Designing a minibinder against Vibrio dihydrofolate reductase

This site mixes oily side chains with charged groups and exposed backbone, much of it in loops. A binder has to cover the nonpolar parts while offering partners to the polar groups it takes away from water. The target is dihydrofolate reductase from Vibrio, and the binder is a 78-residue miniprotein. All structures and binding outcomes here are computational predictions, and none has been measured.

Target sequence: MITLIACVSKNLAIGKGNDLLFSFSEDMEFFKTNTMRKPVIMGARTARSLPNSAPLKNRHNFVLCSEKDESFFSEKGFVTVCGIASIPDAITKVYRDNNFKELLVIGGGMIYKESISIADRLLVTVVDVVVEDADTFFPIIDAEKWVLSWSTSGKNEKLTFSEYLKK

Starting binder: DESEEERLVRELLELLINDGPGEIIEKKQKRLRDMKTFNKDRFFKELEKLRDKIDPYTTMFVRRFFRNEDSEFFEDGD

Computed backbone of the complex, before any changes:
């Protein structure tokens, strides 16, 4: 199962520059609960945005990168994925070659955009704000392709957690 | 003897290292933010010394909480 996990604004904003937009304790716990001890895959921008460009602890970290960045990320402890031009093909190859039960796609915007078509599940936290100056967005969740499985409000009333399943 | 600020910093850092509950992390962060004795620069230096022991995702949460004074995108607590 290929799962996209993201925290987005009402207008689907996820980032500005190389930084994440949102920092809520409930979303941090939701992310950790759903990714802990699982394989995660990310783009190079997302990996560089992590403190010290370090892989997430207690997860199996994959990064989509160019060949020039391969040794940098490898030395940090990522498993690098280079030399595959198609992002969907690269993610599918990682998923199949390792026989993973679930692979979590954790961003950024280009990676979400290119991988939503091959995903089986979306875990989406919506923050009840509009971000006017964002430059990175989550793809539109097409209601013809995705069914809402469940949705719940957080203890923080600004947050809504939702699962979408591929029709 | 350990001041209240020093105790809260130590307790927060232990929670971060031990992957403690986000609700408790949030309460301690809000308490520290409101203390006039809180030394943010010293806290970030201690946080950096522990970088290899703390999940980078947790570190990002903490850094954004203390560096964004007027952010509408961060959790506000009483």

Each trial makes one or more mutations in the running best, initially the starting binder, and is compared with it. Mutations are always in the binder.

1. What happens with M60V and E72D? They bring a large predicted loss and are dropped. M60, in the binder's fourth helix, lies against target L20, L50 and P51, while the loop residue E72 only grazes target K158. The variant has no reliable pose. Short, branched valine may fail to reach across methionine's nonpolar patch, though E72D could contribute too.

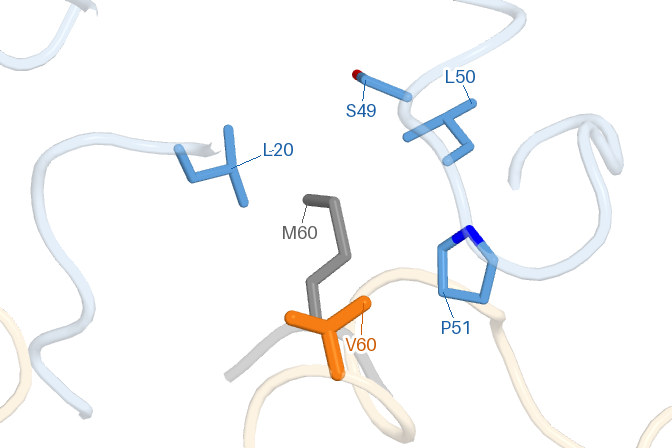
M60V beside target L20, S49, L50 and P51, with the old side chain gray, the new one orange and target residues blue. Throughout, dashed lines are the polar contacts of just the one model drawn; some don't hold up in repeat predictions, and the text doesn't count them.

2. How do D19A, I25V and R51K fare? Predicted binding is far weaker, so none is kept. Binder D19, in a loop, forms a salt bridge with target K32. In the second and third helices, I25 brushes target M28 and R51 rests on target N52. The variant cannot be placed with confidence. Alanine's inability to pair with lysine is a plausible cause, but it is not tested separately.

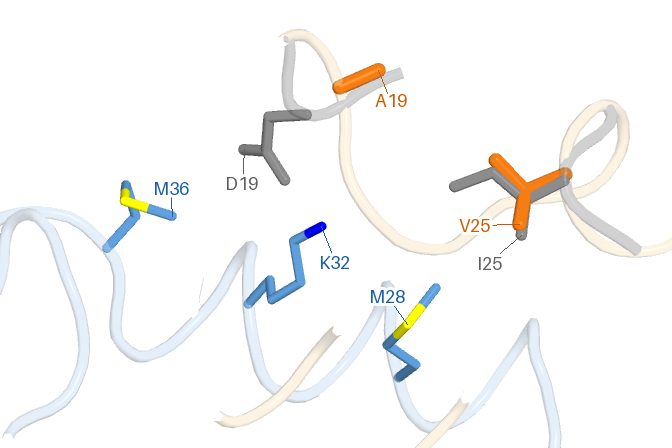
D19A and I25V near target M28, K32 and M36, with the variant laid onto the earlier design's pose.

3. What do Y57M and E75D do? The pair scores below the running best and is discarded. Y57, in the fourth helix, sits against target M28 and F31. E75, in the binder's tail loop, covers target F24 and hydrogen-bonds to S25. One mutation removes a ring and the other shortens an acid, but without a trustworthy pose their effects cannot be separated.

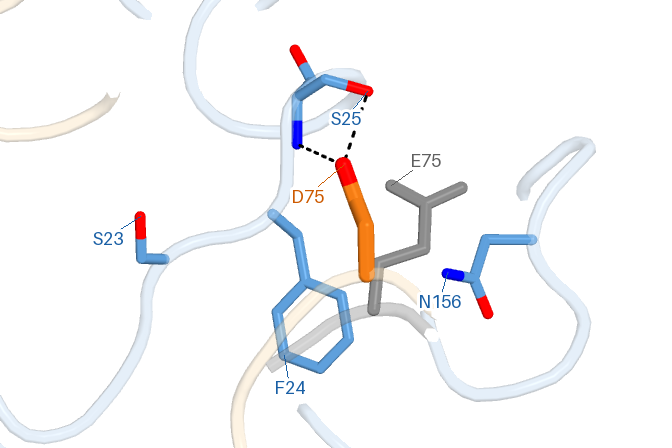
E75D with target S23, F24, S25 and N156.

4. Do M60L and R64K make a difference? Predicted binding is about the same, and the running best stays. Binder L60 keeps methionine's contacts with target L20 and P51 but loses L50. One helical turn along, K64 does what arginine did, hydrogen-bonding to the backbone of target L20 and lying against L20 and S23. Both replacements seem to preserve enough of the original chemistry.

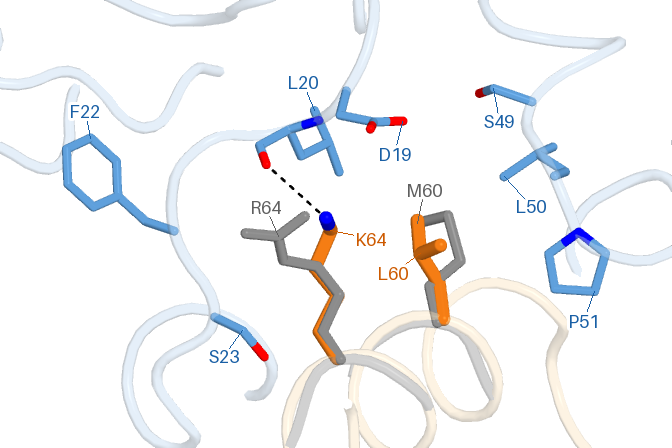
M60L and R64K among target L20, S23, L50 and P51.

5. What comes of Y57F alone? It is predicted to bind more weakly and is not kept. Phenylalanine retains the ring that met target M28 and F31 and lacks only the hydroxyl, yet no dependable pose emerges. The tyrosine shows no hydrogen bond to the target, so the contacts do not explain this result.

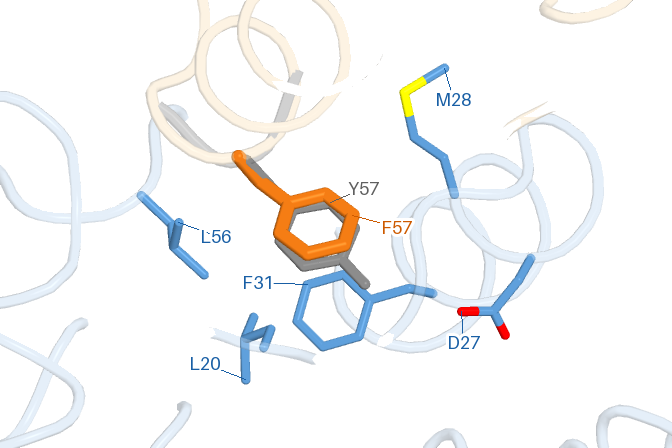
Y57F near target M28, F31 and L56.

6. How does D19V go with M60L? The combination is far inferior by the score, and both are dropped. The variant's placement is uncertain, but valine cannot form binder D19's salt bridge to target K32. Since M60L was tolerated in trial 4, albeit alongside R64K, suspicion falls on the missing acid, as it did in trial 2.

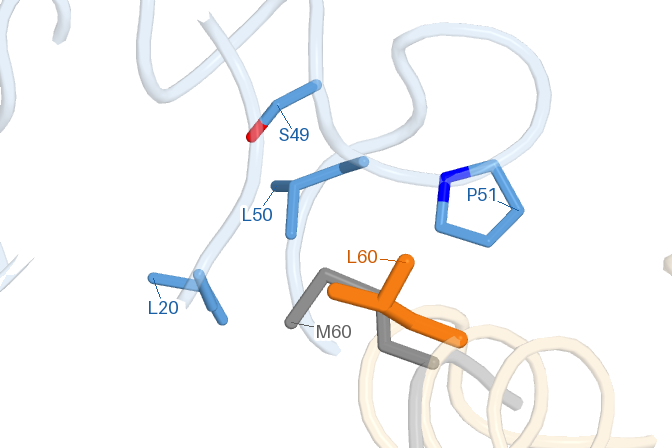
M60L facing target L20, S49, L50 and P51.

7. What follows from T58W and R63V? A predicted loss, which leaves the running best in place. Both sit in the fourth helix, where T58 touches target M28 and hydrogen-bonds to K32, while R63 hardly reaches target P51. No convincing pose is found. Tryptophan removes the hydroxyl and may crowd the site, though valine's modest liking for helices could also matter.

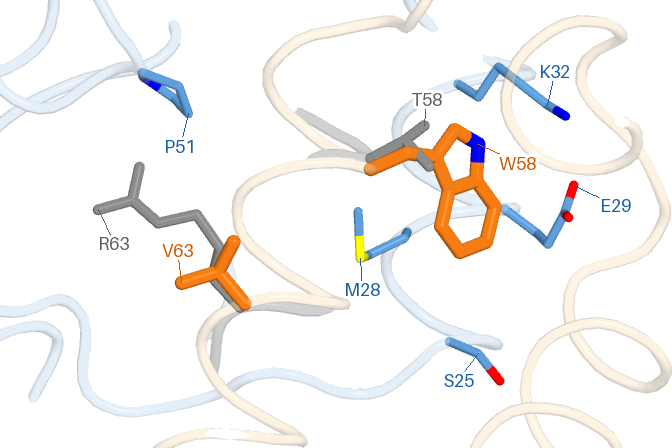
T58W and R63V near target M28, E29, K32 and P51.

8. What about Y57I with F73L? Predicted binding is stronger, and this becomes the running best. Binder I57 keeps target F31 and trades M28 for K32. In the tail, L73 holds target F22 but gives up V131. A backbone hydrogen bond to target K57 passes from binder D52 to K53, and binder F61 loses one to target S23. Smaller nonpolar side chains may settle more comfortably here, but neither mutation can be credited alone.

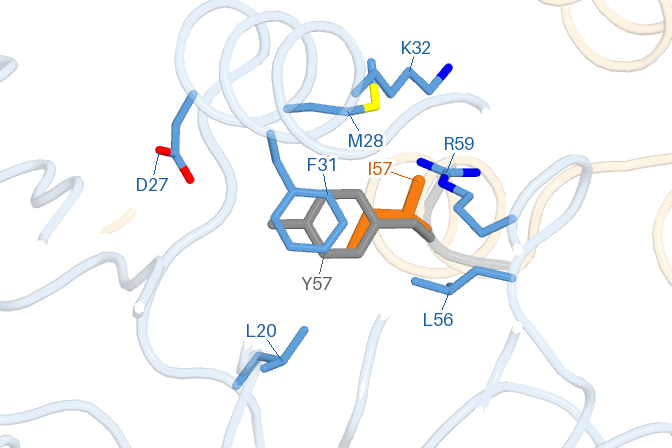
Y57I with target M28, F31, K32 and L56.

9. Where do G22E and E26Y lead? To a large predicted loss, so neither stays. In the second helix, G22 makes a backbone hydrogen bond to target E29, and E26 touches and hydrogen-bonds to target S25. The variant lacks a credible pose. A new glutamate beside target E29 could be repelled, and tyrosine may be too bulky next to S25.

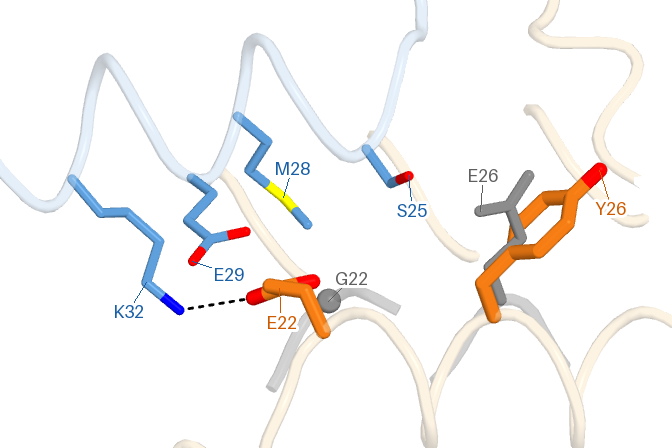
G22E and E26Y beside target S25, M28, E29 and K32.

10. How do E26G and F74V turn out? They score above the running best and are carried forward. Binder G26 gives up the hydrogen bond to target S25 and scarcely touches it, while V74 in the tail meets target S23 as phenylalanine did. Elsewhere, binder I57 reaches target L56, and D52 and D55 replace K53 as hydrogen-bond partners of target K57. Trimming bulk may let the binder seat better, and the lost S25 bond appears dispensable.

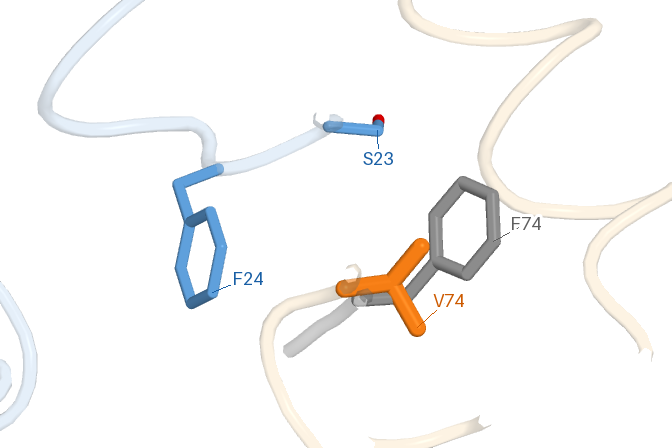
F74V next to target S23 and F24.

11. What is the effect of F61W, R64I and G77D? The variant is predicted to bind far more weakly and is set aside. Binder F61 lay on target S23 and M28, and R64 hydrogen-bonded to the backbone of target L20 and L21. Now the pose shifts: W61 meets target L64, V81 and I87, and I64 meets target E114. Binder D55 and P56 lose contacts with target K57 and P51, while position 77 has no lasting contact either way. A larger ring and a lost hydrogen-bond donor may together disfavor the original site.

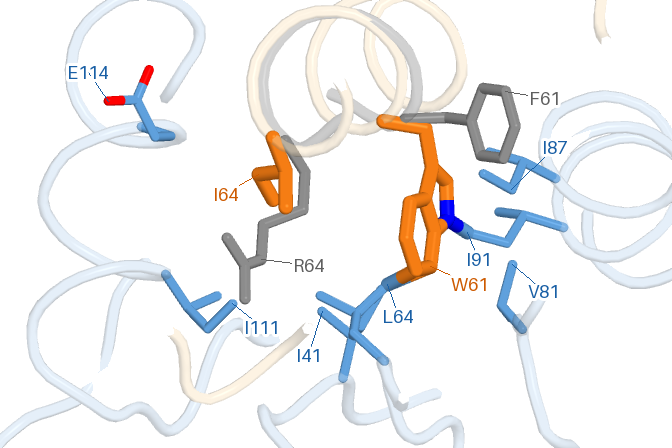
F61W and R64I near target L64, V81, I87 and E114, with the old binder laid onto the variant's pose.

12. What does R64K do by itself? It gives a predicted gain and joins the running best. Binder K64 still lies along target L20, L21 and S23 and keeps the hydrogen bond to the L20 backbone. The bond to L21 goes, as does binder L73's contact with target V129, so the contacts do not account for the gain. In trial 4, M60L or the different background may have hidden this benefit.

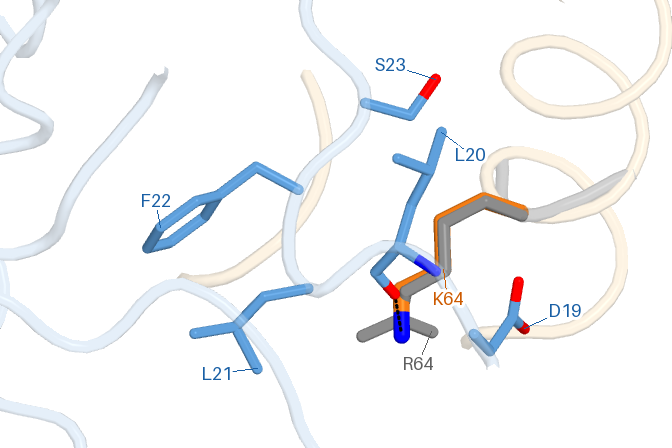
R64K alongside target L20, L21, F22 and S23.

13. How does the binder respond to E72P and L73V? Predicted binding is weaker, and both are discarded. Binder E72 had been resting on target V129 with a backbone hydrogen bond to K158, and proline keeps neither. V73 still touches target F22 but loses leucine's backbone bond with S23. Binder I57 gains target K32, but P56 loses target P51, and K64 loses L20 and L21. Proline and a branched valine may bend the tail away from its backbone partners.

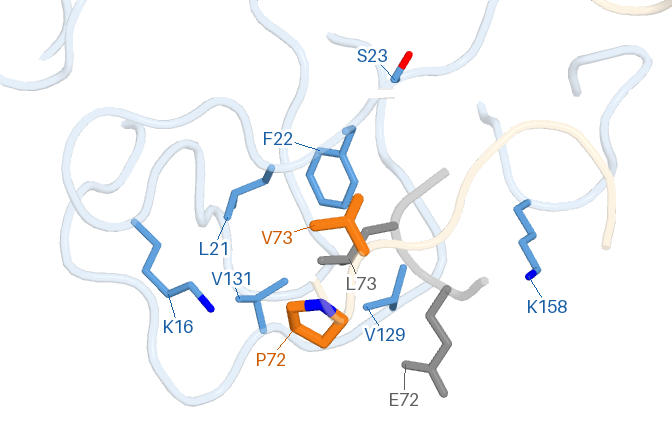
E72P and L73V near target F22, S23, V129 and K158.

14. And L73I with E75D? The variant scores level with the running best and is not adopted. Binder I73 keeps both target F22 and the backbone bond with S23. D75, like glutamate, pairs its backbone with target S23, covers F24 and hydrogen-bonds to the side chain and backbone of S25. The shorter acid seems to reach well enough here, despite being part of the predicted loss in trial 3.

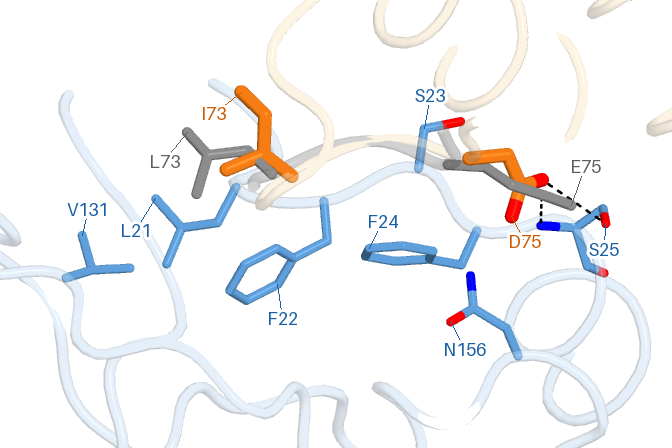
L73I and E75D along target F22, S23, F24 and S25.

15. What do E72I, V74N and E75Q bring? A large predicted loss, so all three are dropped. Binder I72 keeps target V129 but loses the bond to K158, and position 74 remains only lightly engaged. Q75 loses every hydrogen bond to target S23 and S25, merely skimming F24 and N156. New contacts from binder I57 to target K32 and binder R67 to target D19 do not compensate. The tail probably needs an acid at 75, although that change is not isolated.

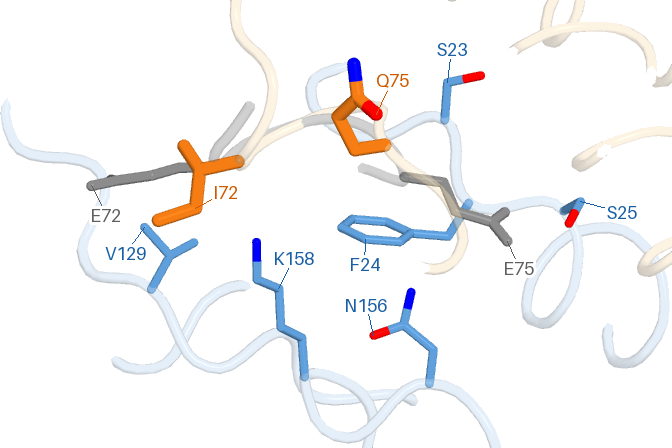
E72I and E75Q near target S23, F24, S25, V129 and K158.

16. What results from G22P, R51Q and E75D? This set is superior by the score and becomes the running best. Binder P22 exchanges glycine's hydrogen bond to target E29 for packing against M28 and E29, while I25 loses M28. Q51 hydrogen-bonds to target N52, which arginine only leaned on, and binder D52 now bonds to N52 as well. D75 preserves glutamate's contacts. The gain may therefore come from proline's nonpolar ring or the new bonds to N52.

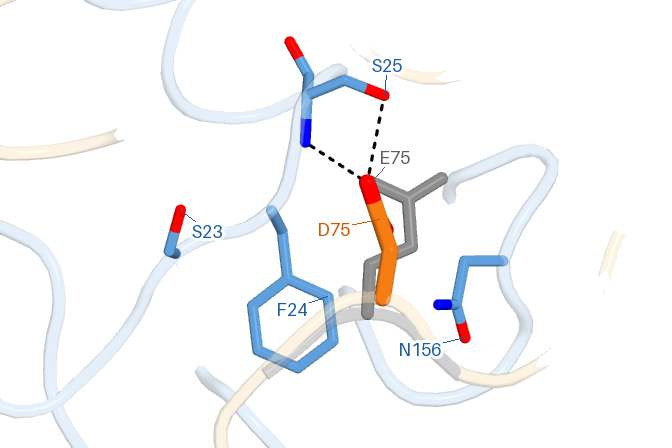
E75D against target S23, F24, S25 and N156.

17. Do I57M, E72S and V74I change anything? Predicted binding is essentially unchanged, and the running best stands. Binder M57 keeps target F31 but loses L56, S72 loosens the hold on target V129, and I74 stays peripheral. Binder D19, K64 and D75 gain hydrogen bonds to target K32, L21 and N156 respectively, while T58 loses its bond to K32. These changes seem to cancel out.

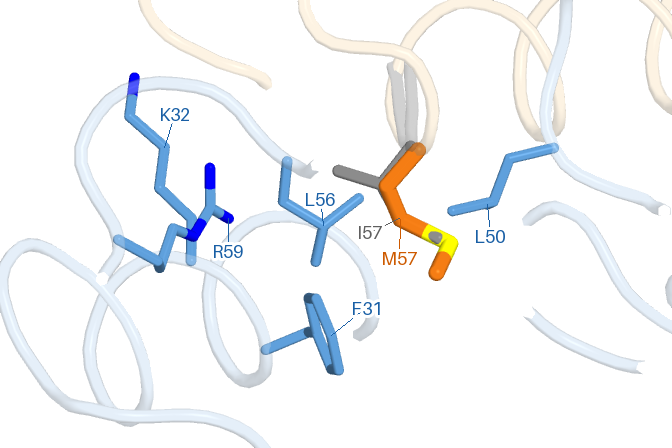
I57M near target F31, K32, L50 and L56.

18. What does F61R do? It scores far below the running best and is not kept. Binder F61 nestles against target L20, S23 and M28, with a backbone hydrogen bond to S23. With arginine, no reliable pose remains. This single mutation probably puts a charge where a nonpolar ring fits, and such a charge is costly to bury.

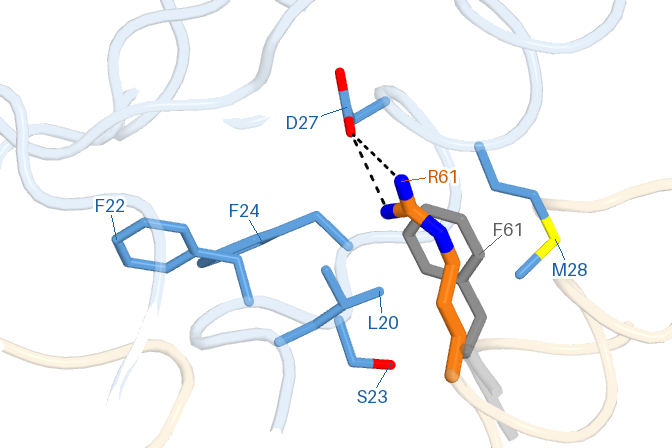
F61R among target L20, S23, F24 and M28.

The overall best is the design from trial 16. It carries G22P, E26G, R51Q, Y57I, R64K, F73L, F74V and E75D, has a confidently modelled interface, and is predicted to bind far more tightly than the starting binder.

Final binder: DESEEERLVRELLELLINDGPPEIIGKKQKRLRDMKTFNKDRFFKELEKLQDKIDPITTMFVRKFFRNEDSELVDDGD

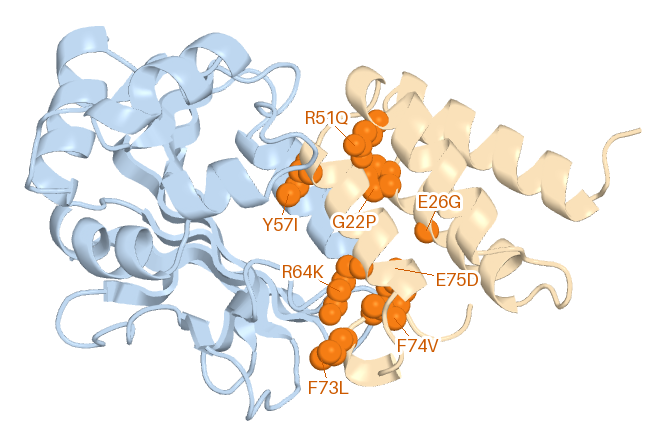
The final complex, with the target pale blue, the binder pale orange and the side chains that differ from the start as orange spheres.

What does this target want from a binder? The predictions favor a largely nonpolar face on the fourth helix. Binder P56 and M60 cover the patch around target L50 and P51, I57 meets target F31 and L56, and F61 sits between target L20 and M28. Phenylalanine is favored at 61, methionine or perhaps leucine at 60, and isoleucine at 57, with methionine tolerated in a later background. At 64, lysine is preferred to arginine along target L20 to S23.

Around this core, the predictions favor an acid at binder 19 and threonine at 58 for target K32, proline at 22 against target M28 and E29, and glutamine at 51 for target N52. The tail does best with leucine or isoleucine at 73 on target F22, backbone pairing with S23, and an acid at 75 for S25. Smaller residues suit binder positions 26 and 74.

The clearest changes to avoid are arginine at 61 and, in the starting background, phenylalanine at 57. Since the other losses come from combined mutations, the predictions argue more tentatively against removing the acid at 19 or 75, adding one at 22, bulky rings at 26 or 58, tryptophan at 61, valine at 60, isoleucine at 64 and proline at 72.